The nanobody covers a helix and the neighboring strand of its target, a bacterial GYD family protein. Methionines and alanines make the middle of this surface greasy, while glutamates lie along its rim.

Target: MATFILLTKLSSEGLGDPHKRENIGRKWFAEVKKKCPQVKWVDHYALLGPFDFMDIYEAPSEEEAAKVSMITMAKGAVEAETWTALPYKKFVKIAKDL

Starting nanobody: QVQLQESGGGLVQAGGSLRLSCAASGRSISDYFMGWFRQAPGKEREFVTAINMSSGSTNYADSVKGRFTISRDNAKNTAYLQMNSLKPEDTAVYYCAGLPLRLITDPVMRFYWGQGTQVTVSS

A model of the two together, with the target as the first chain:
């Protein structure tokens, strides 16, 4: 299992209408649960920056993270960007072995 | 950077067929999801289909299942969309999209887009 961070941007129209935004999120989550059942969702944040939402999740592979990204775009995102994240303790362990 | 170029769009009568190509340059797409999105006037962009260029696994929107077929040719660094039994509702600008499957070759997993090709289906 690896950790991924999904950064999502919605259109001004999608952000500005609370009913539309809620519907987009609900349809998105239903689809990712259906198509990506191995994903473990960790946290969800609304952001006050260049992206609008951040989701932290665990998945068995980068291919599953790519599926999440494809579904995110298919379900109304204007932009979706995924980062892999390494737990800090694991990062330190790797750095000591260099 | 990968650059994507669509071709094969045009005007066709309802019931007809078109074949779109998405040729990639600058980078191999053998480890990408490649796919197609479309946007009709006044509508939001919607997912059409995607293929895992590595495994060959495919996915289709319900509205195009049985009519559209996505395929790959890794030797030509190209993905194809065969569009059969076209309907006026398929009229849209079709965008090729690429998403890397591995972060080793691309430090950020993000979408790369073509410029789009117009498909117009007349009644």

All the structures and binding effects here come from calculation, and none from experiment. Residues are numbered sequentially along each chain, not by an antibody scheme. Every mutation is in the nanobody, and each step is compared with the template, the best design so far.

At the outset, the nanobody's Phe33 (CDR1), Leu99 and Phe111 (CDR3), and framework residues Phe37, Phe47 and Trp113 cover the target helix around Met70 and Met73. Asn52 in CDR2 hydrogen-bonds to the target's Glu63, and CDR3 also runs along the target strand from Glu81 to Thr84.

The first step, Phe111→Pro in CDR3, is predicted to impair binding. The phenylalanine lies across the target's Ser69, Met70 and Met73, whereas the proline variant cannot be placed reliably. Proline probably covers too little of this hydrophobic patch, and it also restricts the backbone.

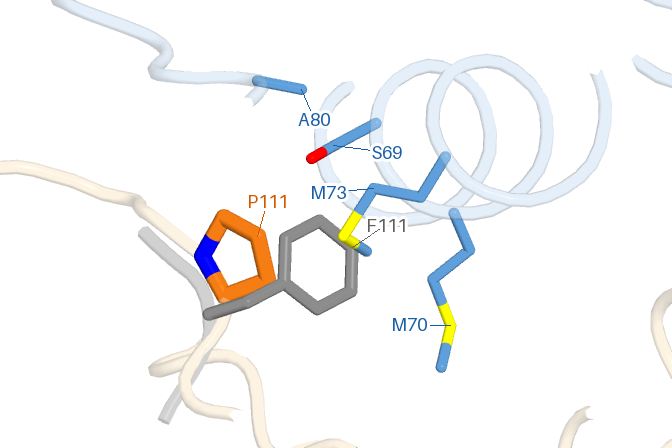
Phe111→Pro beside the target's Ser69, Met70 and Met73, with the old side chain gray, the new one orange and target residues blue. Each close-up shows one of several predicted models, with close polar atoms joined by dashes; the discussion ignores those that don't recur across predictions.

Leu103→Val, also in CDR3, makes no real difference to the prediction. Leucine touches the target's Thr84 and has a backbone hydrogen bond with Glu62. Valine simply rests against Glu62, and the nanobody's Phe37 loses contact with the target's Met70. Those contacts appear dispensable here, and the template stays.

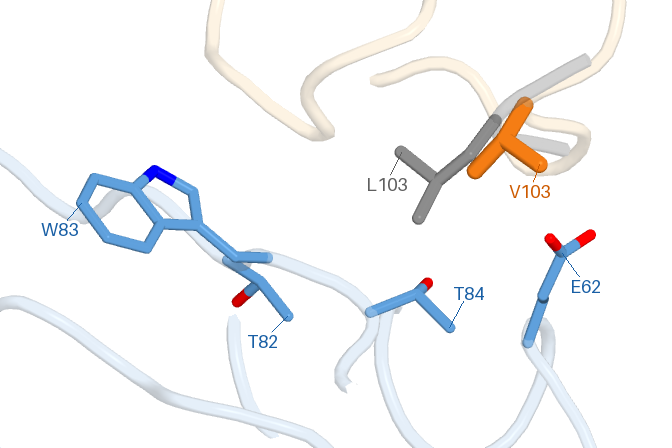
Leu103→Val near the target's Glu62 and Thr84.

Combining Pro100→Leu with Phe111→Arg in CDR3 underperforms badly in silico. Pro100 has no stable contact with the target, and the variant yields no trustworthy complex. Putting a charge against the target's Met70 and Met73 is a plausible cause, but losing the proline could also disturb the loop.

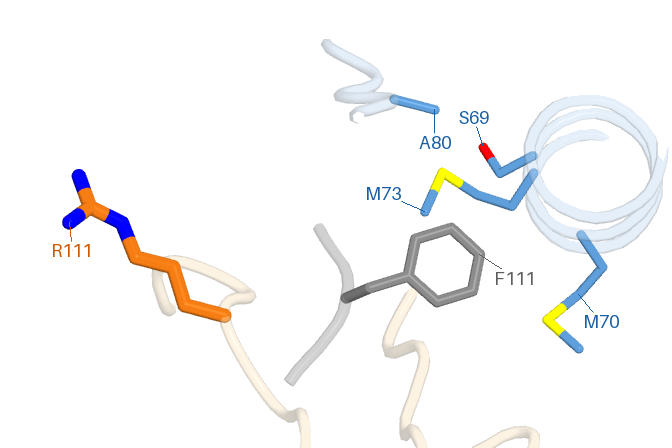
Phe111→Arg near the target's Ser69, Met70 and Met73, with the variant laid onto the template's pose.

With Leu101→Asp and Arg102→Thr in CDR3, the calculation comes out about even. Both original residues only graze the target. Asp101 now makes a main-chain hydrogen bond with the target's Glu63, and Thr102 hydrogen-bonds to Glu62, but the aspartate also brings its negative charge close to Glu63. Gain and repulsion may cancel, and the pair is not kept.

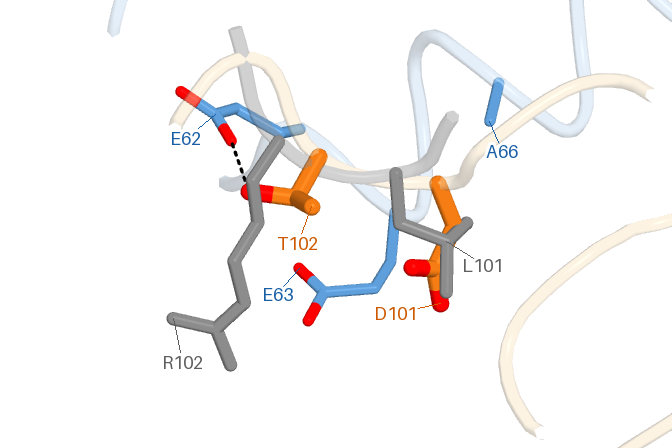
Leu101→Asp and Arg102→Thr beside the target's Glu62, Glu63 and Ala66.

Met109→Val in CDR3 is strongly disfavored by the calculation. The methionine reaches between helix and strand, touching the target's Glu62, Ala65, Ala66 and Thr82, while its backbone pairs with that of Thr82. With valine, no dependable binding mode emerges. A short, branched side chain probably cannot fill the space that a long, flexible one does.

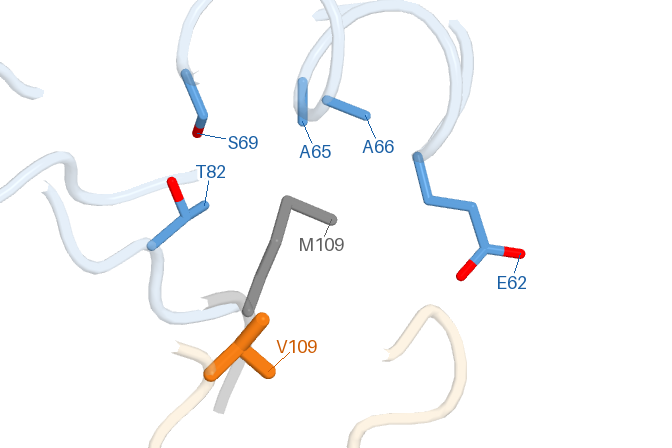
Met109→Val among the target's Glu62, Ala65, Ala66 and Thr82.

Next door, Val108→Asp is expected to hurt a great deal. Valine sits against the target's Glu81, and the aspartate variant has no reliable docked position. Repulsion between neighboring carboxylates is the likely reason.

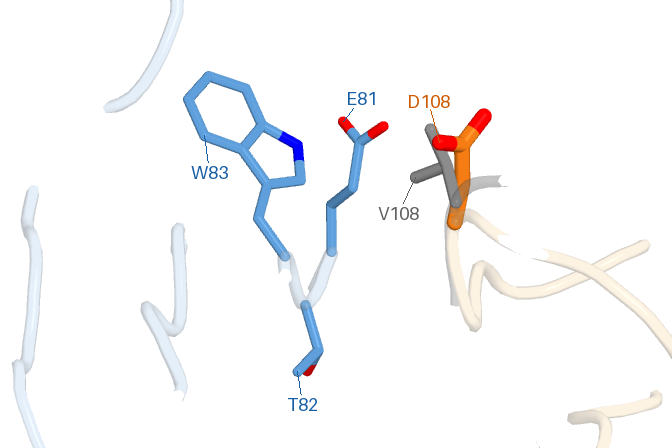
Val108→Asp next to the target's Glu81, Thr82 and Trp83.

Ala50→Leu in CDR2 leaves predicted binding about where it was. Alanine only brushes the target's Met70, and leucine makes fuller contact, while the salt bridge from the nanobody's Glu44 to the target's Lys20 disappears. The extra bulk seems tolerated without net benefit, so alanine stays.

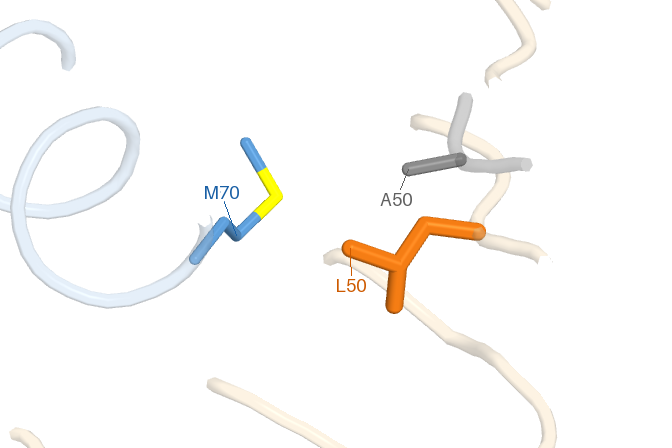
Ala50→Leu beside the target's Met70.

Leu103→Lys performs much like the template in silico. Lysine retains the backbone hydrogen bond with the target's Glu62, leans on that residue, and replaces leucine's packing against Thr84 with a hydrogen bond. A positive charge might seem suited to this acidic rim, but no salt bridge appears, and the mutation is dropped.

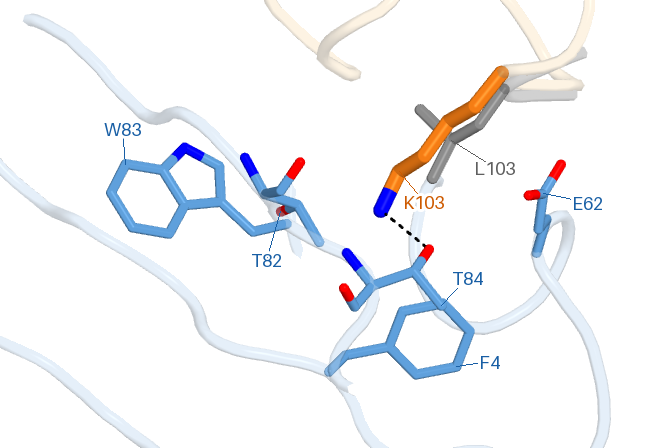
Leu103→Lys near the target's Glu62 and Thr84.

Arg110→Tyr in CDR3 comes out behind in the prediction. Arginine only skims the target's Ala80 and Glu81, yet the tyrosine variant cannot be docked with confidence. So light a contact explains little, though attraction to Glu81 or a role in shaping the loop could matter.

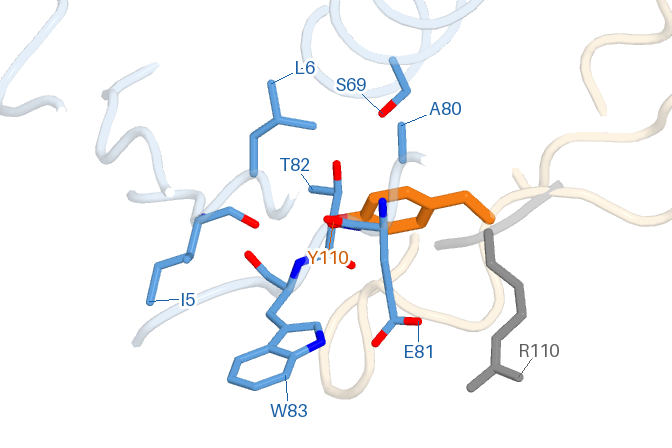
Arg110→Tyr near the target's Ala80 and Glu81, with the variant laid onto the template's pose.

For Leu103→Trp, the calculation shows no clear preference. Tryptophan gives up leucine's hydrogen bond with the target's Glu62 and its contact with Thr84, and hardly meets Glu62 at all. Elsewhere, the nanobody's Val108 and Arg110 pick up contacts with the target's Trp83 and Glu81, respectively, perhaps compensating. Leucine remains.

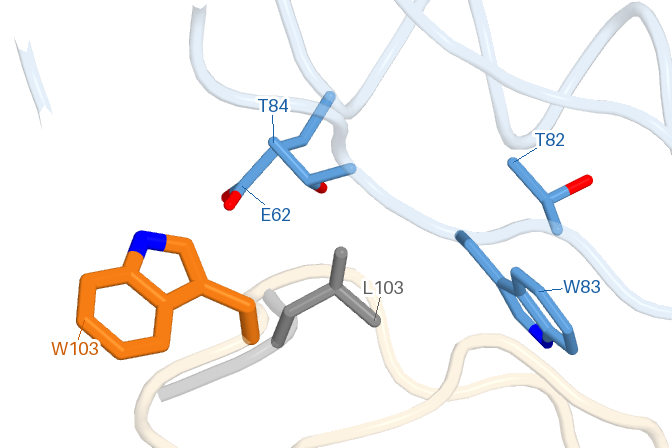
Leu103→Trp near the target's Glu62 and Thr84.

Thr105→Glu in CDR3 is predicted to improve binding and joins the template. Neither residue makes lasting contact with the target. The nanobody's Glu44 gains a hydrogen bond to the target's Ser11, Val108 reaches the target's Trp83, and Phe37 loses the target's Met70. The last two shifts also occur in neutral variants, so the benefit is hard to trace and may be an indirect effect on the loop.

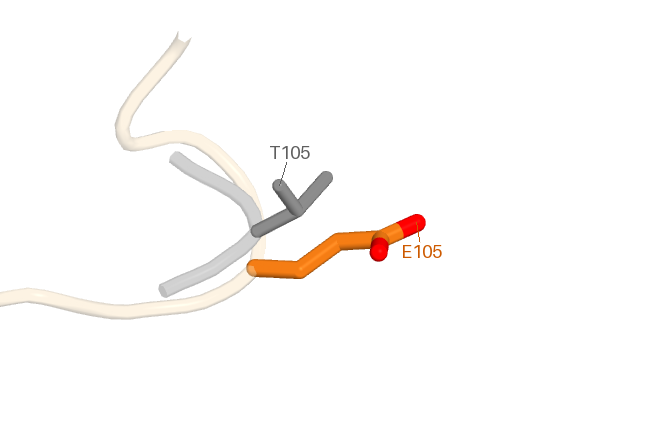
Thr105→Glu, with no target residue close enough to be drawn.

Leu103→Tyr underperforms this template in silico. Leucine here touches the target's Glu62 and has its backbone hydrogen bond with it. Tyrosine loses that bond but contacts both Glu62 and Thr84, and hydrogen-bonds to Thr84. The contacts do not explain the setback: valine and tryptophan lost the same bond without penalty on the earlier template.

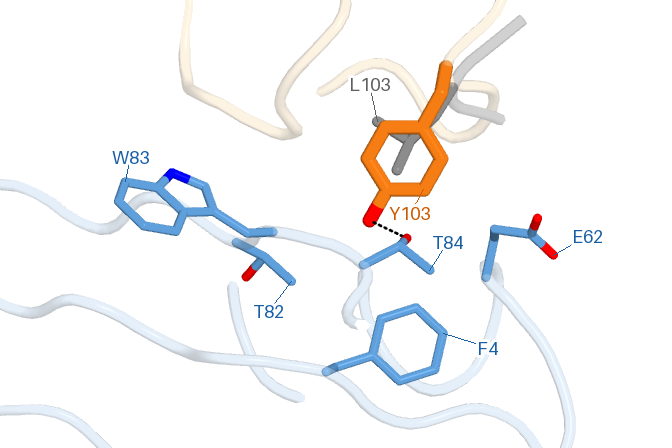
Leu103→Tyr near the target's Glu62 and Thr84.

Met34→Ile in CDR1 is favored by the calculation and is carried forward. Neither side chain engages the target, so contacts offer no explanation. This position usually points into a nanobody's core, where isoleucine might steady the loop that presents Phe33.

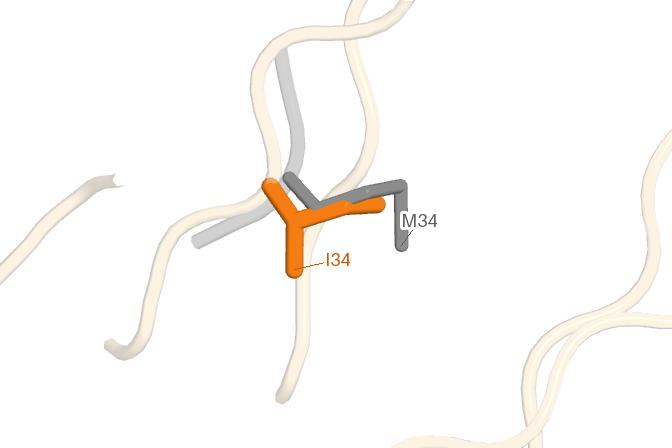
Met34→Ile, with no target residue near enough to be shown.

Together, Leu101→His and Val108→Tyr in CDR3 come out ahead in the prediction, and both enter the template. His101 settles against the target's Glu63, which leucine only grazed. Valine touched the target's Glu81 and Trp83; Tyr108 keeps the Trp83 contact and takes over the main-chain hydrogen bond with Thr82 from the nanobody's Met109. Leu103 and Arg110 also gain contacts, with the target's Thr84 and Glu81, respectively. CDR3 may now fit the strand better, but neither mutation can be credited alone.

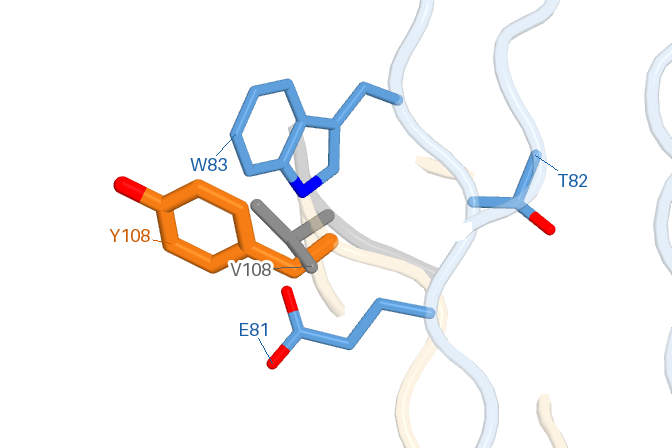
Val108→Tyr along the target's Glu81, Thr82 and Trp83.

Phe111→Gln is predicted to impair binding severely. Of the phenylalanine's target partners, Ser69, Met70 and Met73, glutamine keeps only Met73, and the nanobody's Ala50 also loses touch with Met70. A polar amide appears to be a poor substitute for a broad hydrophobic ring on these methionines.

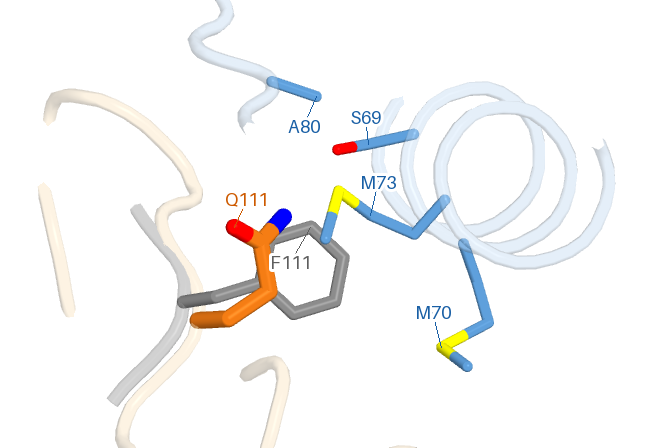
Phe111→Gln beside the target's Ser69, Met70 and Met73.

The calculation disfavors Leu99→Gln combined with Phe111→His. Leucine covers the target's Ala66, Ser69 and Met70, whereas glutamine keeps Ala66, hydrogen-bonds to Ser69 and loses Met70. His111 still meets both target methionines but no longer reaches Ser69. Making this patch more polar probably costs more than the new hydrogen bond and a restored salt bridge to the target's Lys20 repay, though each mutation's share is unknown.

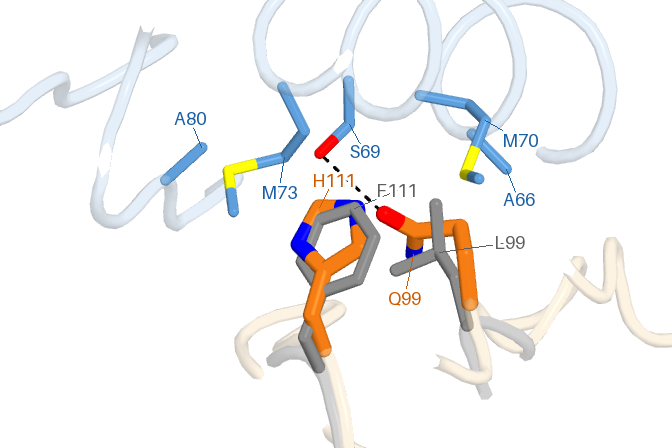
Leu99→Gln and Phe111→His over the target's Ala66, Ser69, Met70 and Met73.

Tyr108→Thr with Phe111→His falls far behind in the prediction. The template's Tyr108 engages the target's Thr82 and Trp83, and Phe111 covers the helix, but no credible complex is found once both are replaced. Weakening the hold on strand and helix together may be too much, although the two effects cannot be separated.

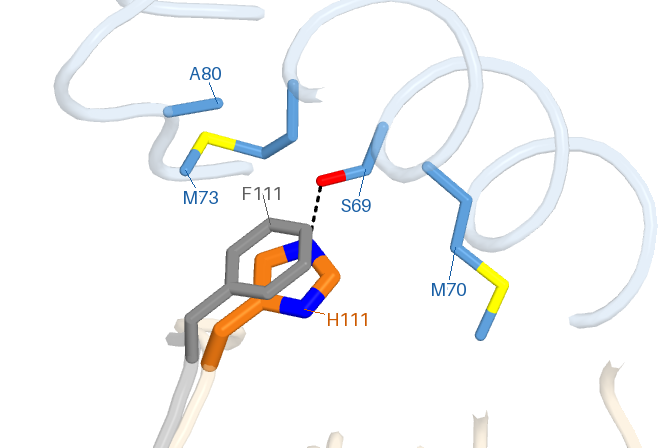
Phe111→His near the target's Ser69, Met70 and Met73.

Phe33→Ile in CDR1, paired with Tyr108→Val, is expected to hurt. Isoleucine keeps the phenylalanine's contacts with the target's Ala66 and Met70 but loses Lys67. Valine touches the target's Glu81 and Trp83, the main-chain bond with Thr82 returns to the nanobody's Met109, and Leu103 loses the target's Thr84. Each mutation replaces an aromatic ring with something smaller, and either could be responsible.

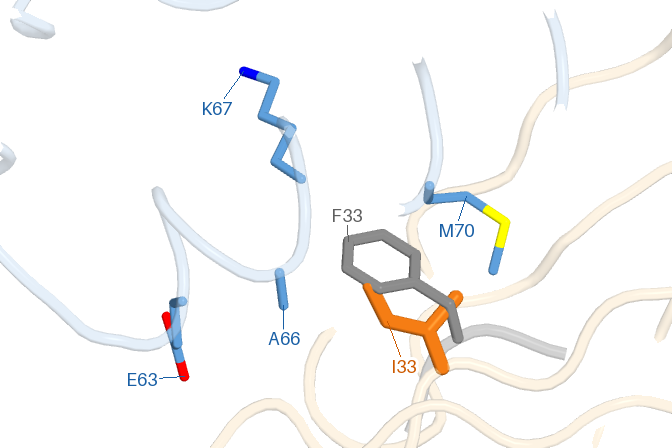
Phe33→Ile near the target's Ala66, Lys67 and Met70.

The best design overall carries Met34→Ile, Leu101→His, Thr105→Glu and Val108→Tyr. It far outperforms the starting nanobody in silico, and its interface is modelled with confidence.

Final nanobody: QVQLQESGGGLVQAGGSLRLSCAASGRSISDYFIGWFRQAPGKEREFVTAINMSSGSTNYADSVKGRFTISRDNAKNTAYLQMNSLKPEDTAVYYCAGLPHRLIEDPYMRFYWGQGTQVTVSS

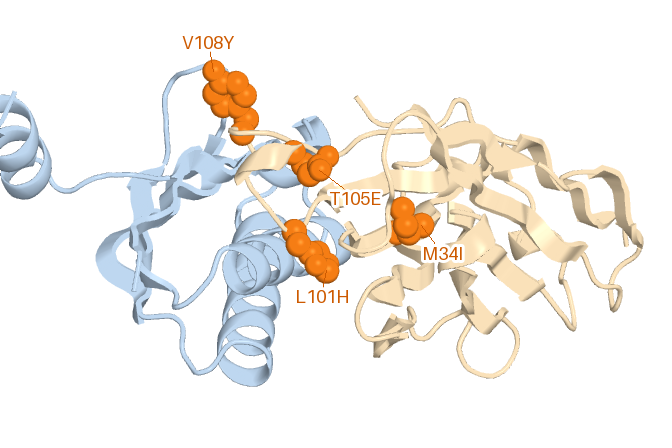
The final complex, with the target pale blue, the nanobody pale orange and side chains that differ from the start as orange spheres.

For this target, the predictions favor a hydrophobic cover over the helix from Ala66 to Ala74, especially Met70 and Met73. The nanobody's Phe111 has the clearest support, since every variant replacing it falls behind. Phe33 and Leu99 also look worth keeping, though they change only in pairs, and the untested Phe37, Phe47 and Trp113 complete the cover. Position 109 appears to need a long, flexible side chain such as methionine to reach between helix and strand.

Along the target strand, the calculation favors main-chain pairing with Thr82 and an uncharged residue at position 108 against Trp83, with tyrosine there and histidine at 101 the preferred combination. Arginine is preferred to tyrosine at 110. Position 103 is fairly tolerant, though nothing tried beats leucine, and Ile34 and Glu105 are predicted to help without steady target contact. The changes to avoid are polar residues or proline over the target's methionines, a shortened side chain at 109, and a negative charge at 108 beside the target's Glu81.